Scientist: The target is a DUF5675 family protein from Helicobacter pylori: MSKLMILKINRIKQNSKFTSGRFELLDNGQVIQNGATLELGLGECIANGEYSIKWYFSPKNKLFVPLLYSDTLDQNRYIEIHVGNTTKDTQGCILIGKYPTGNGDSIGESRLALYELQFNTKFHEFKVIIS

The starting nanobody, numbered sequentially like the target, is: QVQLVESGGGSVQAGGSLRLSCAASGKTSSIDIMGWFRQAPGKEREGVAALTWSGTPFYYADSVKGRFTVSLDNAKNTVYLQMNSLKPEDTALYYCAAIDYSRYGGGDPRDLAYWGQGTQVTVSA

Folding the sequences together gives this model.
Amino acid sequence: MSKLMILKINRIKQNSKFTSGRFELLDNGQVIQNGATLELGLGECIANGEYSIKWYFSPKNKLFVPLLYSDTLDQNRYIEIHVGNTTKDTQGCILIGKYPTGNGDSIGESRLALYELQFNTKFHEFKVIIS
Amino acid sequence: QVQLVESGGGSVQAGGSLRLSCAASGKTSSIDIMGWFRQAPGKEREGVAALTWSGTPFYYADSVKGRFTVSLDNAKNTVYLQMNSLKPEDTALYYCAAIDYSRYGGGDPRDLAYWGQGTQVTVSA
Repeated sequence: MSKLMILKINRIKQNSKFTSGRFELLDNGQVIQNGATLELGLGECIANGEYSIKWYFSPKNKLFVPLLYSDTLDQNRYIEIHVGNTTKDTQGCILIGKYPTGNGDSIGESRLALYELQFNTKFHEFKVIIS
Repeated sequence: QVQLVESGGGSVQAGGSLRLSCAASGKTSSIDIMGWFRQAPGKEREGVAALTWSGTPFYYADSVKGRFTVSLDNAKNTVYLQMNSLKPEDTALYYCAAIDYSRYGGGDPRDLAYWGQGTQVTVSA
């Protein structure tokens, strides 16, 4: 039986320059991956809440990434979970990594974290909960 | 084009070890990641271990963590799967796969891989 996995993102620090957080990937309630997230600062992040994803081939990153959507977030805004280490690598997407770096304004091992997410989810769709 | 040839399979008693090899040839510079997959009779193919083409592991199935190690010999364009503490449940046909994201032209991302022919691993109790 295929169960819909959940990626929980907990935003931990937010100011005018960045939003940093942690994530957990849950399979049937069990954490099977965790790491760090980084987004733009106040007023430039998507709202807390629940999102669906579909796998999208990002021409910029040249790999498959989750593309978020919901009743309040149109998929044509192209808000992705993708690779990058600092907020200079995003215009509104959620960056994923294995751990925070710097003074919490950057993340490390972003590509490895995304590859691990691809394998753990088997490229199946999942829900994203941001809080 | 990438060609993959697996070797190193065989029969072993539980608790034993085997090392699988996967030699890559052709346009190997285009490879992004390499992985090992396995399929037991009557079961779906499952991922076992994977690493980047620079040699950094990033995935192990829970059932093999601590027992299997994936590695890369850059000079030989060969990926290894060192399998220790083997269990009867590890019995399967093991496949090497190379994924090149630049091949994407539409469709399911799971179809991007080049596959080897497989090598059988049989672990007896």

Colleague: All structures and outcomes here are computed predictions, not measurements.

Scientist: Is the Y104W+P109Y mutant predicted to be the better binder?

Colleague: No, it is predicted to be comparable. In the binder's CDR3, W104 lies against target F57 and F64, as the tyrosine did. Y109 keeps the proline's contact with target F123 but loses F64. The bigger rings reach no new partners, and the parent sequence stays.

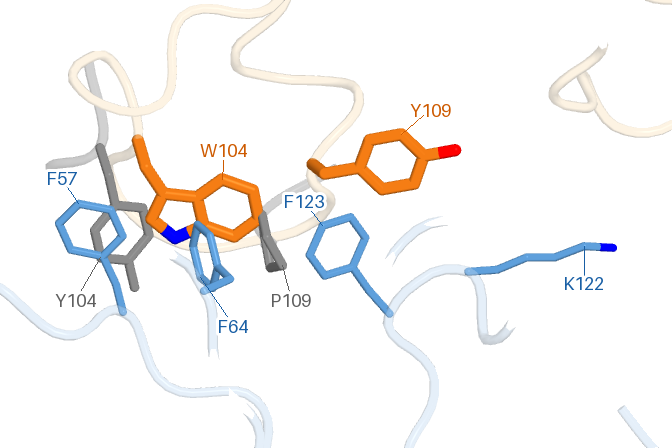
Y104W+P109Y near target F57, F64 and F123, with old side chains gray, new ones orange and target residues blue. Here and below, any dashes link polar atoms that lie close in one sampled model; the discussion ignores those that don't recur across predictions.

Scientist: Which binds more tightly, Y104L or the parent sequence?

Colleague: The parent sequence, by prediction. Leucine replaces the ring that rested on target F57 and F64, but the mutant has no reliable pose, so there are no new contacts to explain the drop.

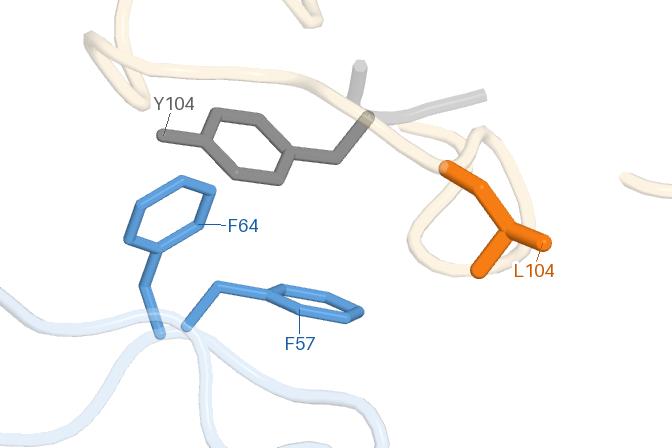
Y104L beside target F57 and F64.

Scientist: In what direction, if any, would Y59L move binding?

Colleague: Upward, in the model. In CDR2, the tyrosine touched only target F119, while leucine reaches E116 too. Elsewhere, binder F37 meets target K122, and the backbones of binder R45 and F58 hydrogen-bond to target K122 and K98. The smaller side chain may let the whole face settle closer. This becomes the parent sequence.

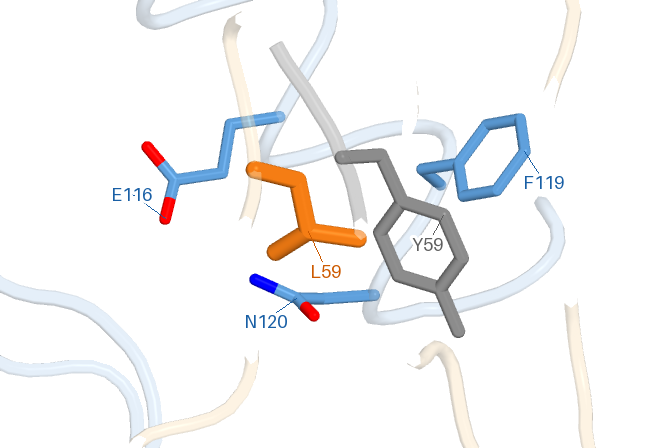
Y59L with target E116, F119 and N120.

Scientist: How would binding shift with R110S+A113L?

Colleague: It is predicted to strengthen greatly. In CDR3, serine gives up the arginine's hydrogen bond to target H124 and only grazes F123. L113 packs against target K122, where alanine had no steady contact, plausibly using the lysine's hydrocarbon stem. Binder W115 also meets K122, and binder Y101 gains target F57 and a hydrogen bond to the F64 backbone. Neither substitution can be credited alone, and both carry forward.

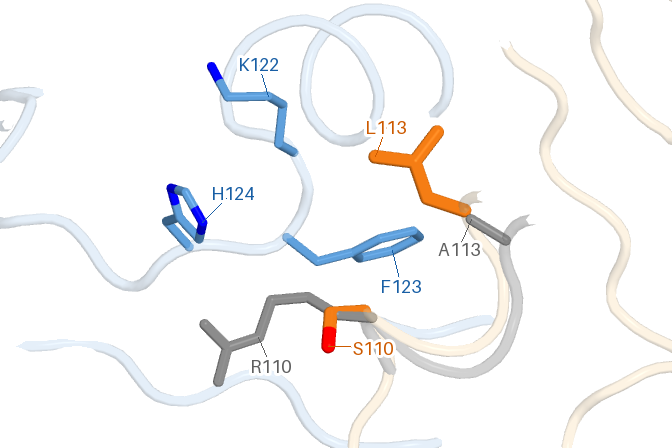
R110S+A113L with target K122, F123 and H124.

Scientist: Would swapping the parent sequence for G35L+L112T improve our hit?

Colleague: No, it is a large predicted setback, with no dependable pose. G35 in CDR1 only brushed target F119, and may lack room for leucine. The binder's L112 in CDR3 packed on target F64 and F123, rings that a smaller, polar threonine would probably cover poorly. Either could be responsible.

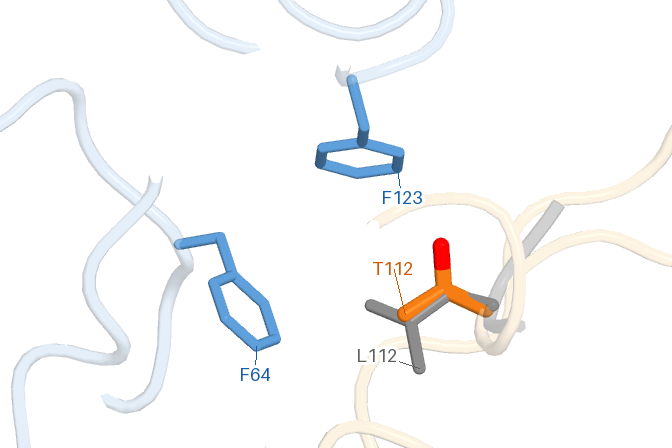
L112T, overlaid on the parent's pose, near target F64 and F123.

Scientist: Is A50Y+L59S+Y104T predicted to bind better?

Colleague: Yes, the prediction improves. In CDR2, alanine touched only target F119, whereas Y50 also packs on E116 and N120 and hydrogen-bonds to N120. S59 relinquishes the leucine's contacts with F119 and N120 but hydrogen-bonds to E116, so the tyrosine seems to take over that patch. T104 loses target F57 and F64, showing that a ring there is dispensable in this combination. All three enter the parent sequence.

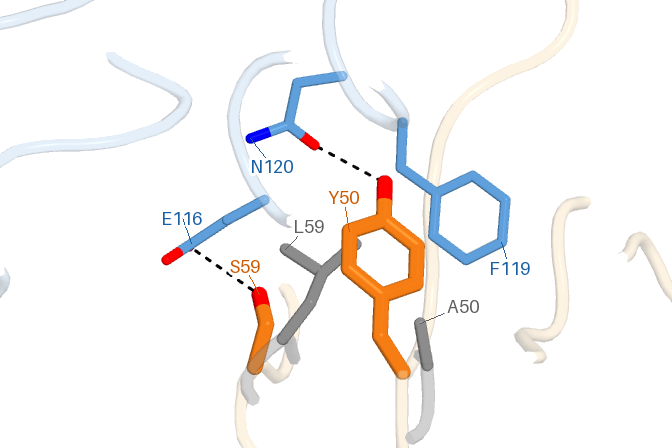
A50Y+L59S with target E116, F119 and N120.

Scientist: Between F58N+S110M and the parent sequence, which binds more tightly?

Colleague: The model favors the parent sequence. Binder F58 lay across target L112, Y115 and E116, with a backbone hydrogen bond to K98, while asparagine makes no lasting contact. M110 picks up target F123 and H124, but that apparently cannot make up for the lost ring.

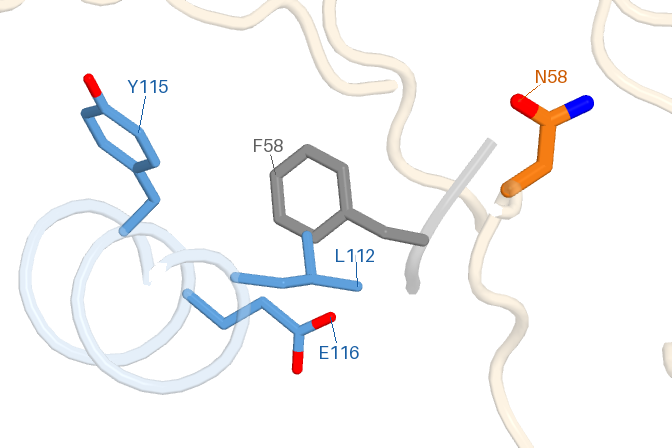
F58N near target L112, Y115 and E116.

Scientist: Which way would F58V move binding?

Colleague: Sharply downward, by prediction. Valine keeps only target L112, losing Y115, E116 and the bond to K98. Binder R45 and S59 shed contacts too. This single substitution suggests that hydrophobicity is not enough, and that the position needs the phenylalanine's reach and flat shape.

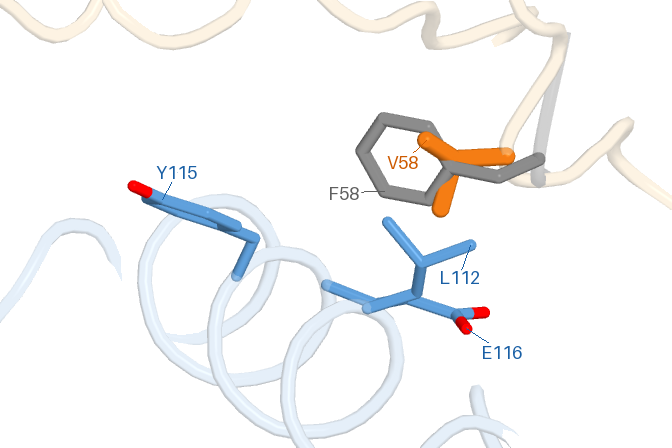
F58V near target L112, Y115 and E116.

Scientist: How would binding shift if the binder took on I99F+S110Y?

Colleague: It is expected to weaken severely, and the complex cannot be placed with confidence. I99 in CDR3 fitted against target Q118, F119 and F123, while S110 scarcely reached F123. Two added rings may crowd this area, though their effects cannot be separated.

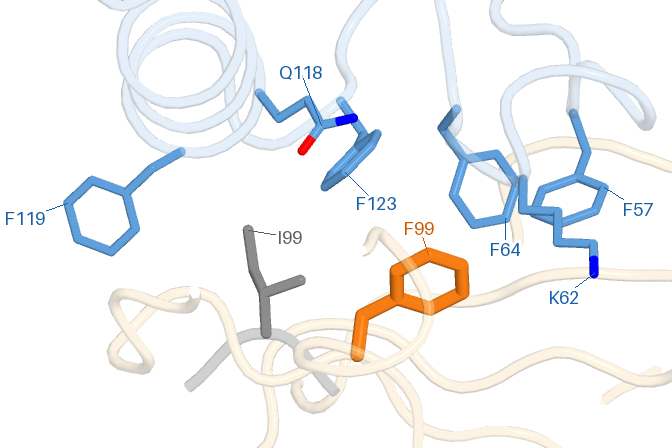
I99F with surrounding target residues, including Q118, F119 and F123.

Scientist: Would Y101S+T104I improve our hit?

Colleague: No, it is a predicted setback. Binder Y101 packed on target F57, L63 and F64 and hydrogen-bonded to Q118 and the F64 backbone. Serine keeps a hydroxyl but seems too short, merely skimming target L63 and Y115. I104 reaches F57, which threonine did not, but that looks like small compensation.

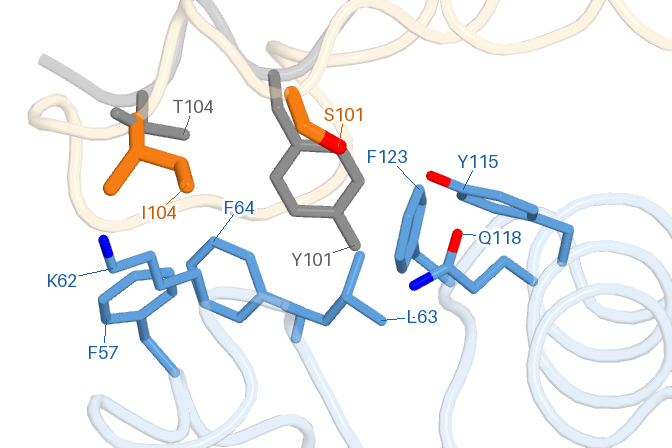
Y101S+T104I near target F57, L63, F64 and Q118.

Scientist: Is I33R+G107Y predicted to be the better binder?

Colleague: No, it is predicted to be far worse, with no trustworthy pose. I33 in CDR1 sat against target Y115 and F119, where burying a charge could be costly. G107 in CDR3 lightly touched target F64, and tyrosine might crowd it or distort the loop.

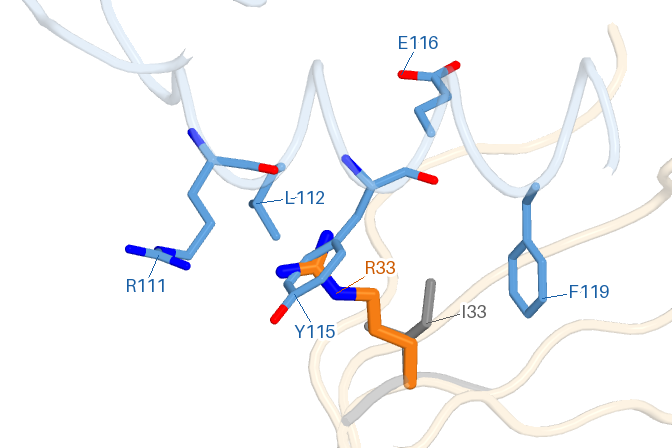
I33R, overlaid on the parent's pose, near target Y115 and F119.

Scientist: Which binds more tightly, S59R or the parent sequence?

Colleague: Neither, as they look equivalent in the model. Serine already hydrogen-bonded to target E116. Arginine forms a salt bridge with it and hydrogen-bonds to the backbone of target I32. Desolvating and ordering a long, charged side chain may cancel those gains. The serine stays.

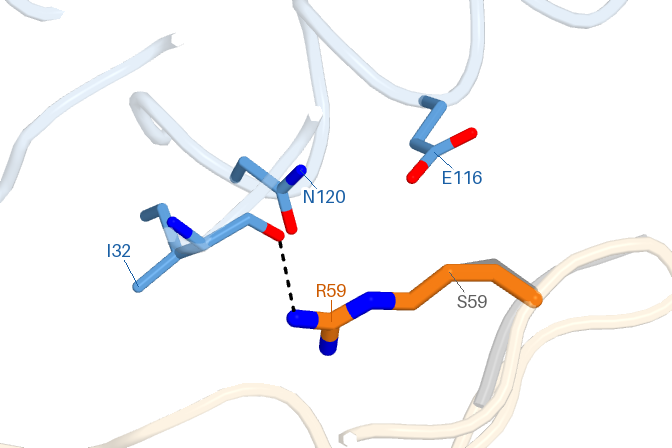
S59R with target I32, E116 and N120.

Scientist: In what direction would I99F+Y101H+P109K move binding?

Colleague: Steeply downward, the prediction says, and the pose is uncertain. Phenylalanine may again crowd binder position 99, and histidine is shorter than the tyrosine that bridged target Q118 and F64. Lysine brings charge and flexibility where proline rested on target W55, F64 and F123. Any of these CDR3 changes could contribute.

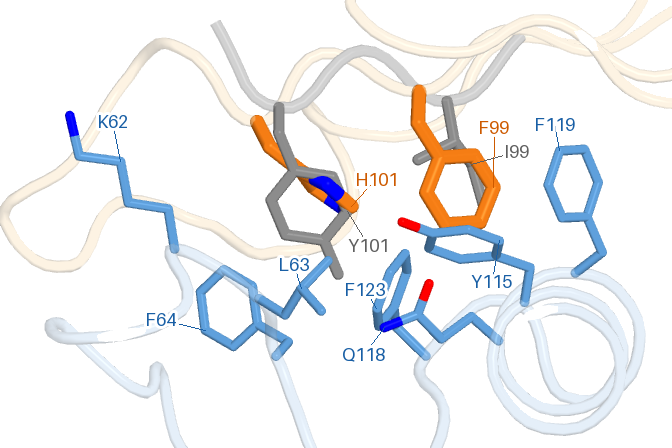
Y101H+I99F near target L63, F64, Q118, F119 and F123.

Scientist: How would binding shift with I33M+F58I+L112M?

Colleague: It is predicted to weaken greatly. Both methionines keep their predecessors' partners, while I58 loses target L112 but retains Y115, E116 and the bond to K98. Binder D32 loses target Y115, and binder Y101 loses target F57 and its bond to the F64 backbone. These losses only partly explain so large a drop, and the fit may be subtly poorer throughout.

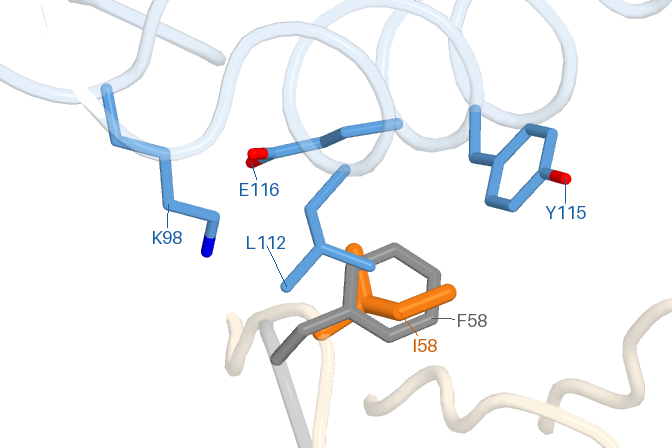
F58I with target K98, L112, Y115 and E116.

Scientist: Would moving to G35L+F58Y improve our hit?

Colleague: No, it is a major predicted setback, without a credible pose. Tyrosine adds just a hydroxyl to the ring lying on target L112, Y115 and E116. But G35L, beside target F119, appears in an earlier mutant that fares similarly, so the leucine is a suspect and the tyrosine's own effect is unknown.

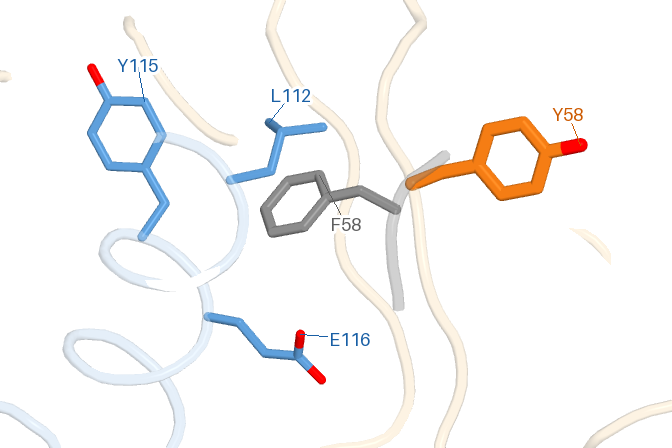
F58Y, overlaid on the parent's pose, near target L112, Y115 and E116.

Scientist: Is Y50F+L113T predicted to bind better?

Colleague: No, the prediction is much worse, and the binding arrangement is unresolved. Phenylalanine lacks the hydroxyl that can hydrogen-bond to target N120. Threonine offers less nonpolar surface than the leucine that spanned target F119, K122 and F123. Either loss could matter.

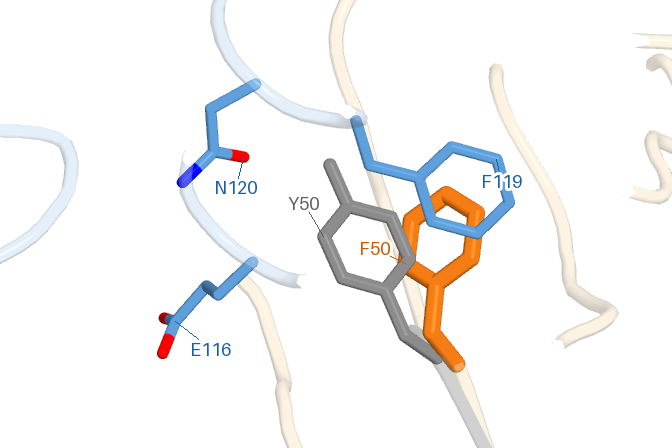
Y50F, overlaid on the parent's pose, near target E116, F119 and N120.

Scientist: Which design is best overall?

Colleague: The one carrying A50Y+Y59S+Y104T+R110S+A113L, which has a confidently modelled interface and is predicted to bind far better than the start: QVQLVESGGGSVQAGGSLRLSCAASGKTSSIDIMGWFRQAPGKEREGVAYLTWSGTPFSYADSVKGRFTVSLDNAKNTVYLQMNSLKPEDTALYYCAAIDYSRTGGGDPSDLLYWGQGTQVTVSA

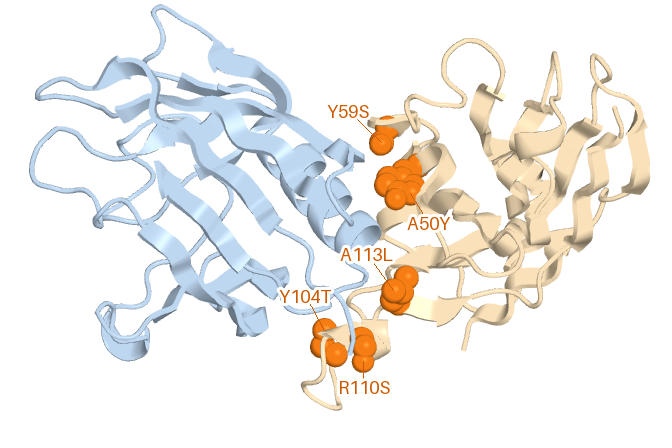
The final complex, target pale blue and binder pale orange, with side chains that differ from the start as orange spheres.

Scientist: So what does this target want from a binder?

Colleague: The predictions favor close nonpolar packing on the target helix bearing Y115 and F119, and on nearby F64 and F123. In the binder, that means phenylalanine at 58, the clearest individual preference, along with aliphatic I33, I99, L112 and L113, compact P109 and framework F37. Tyrosines at 50 and 101 combine packing with hydrogen bonds to target N120, Q118 and the F64 backbone. Binder position 59 accepts serine or arginine facing target E116, and 104 and 110 can be small and polar.

The predictions argue against shrinking binder F58. More tentatively, since these substitutions come in combinations, they disfavor bulk at binder 35, 99 and 107, charge at 33 and 109, threonine at 112 and 113, and replacing the tyrosines at 50 and 101.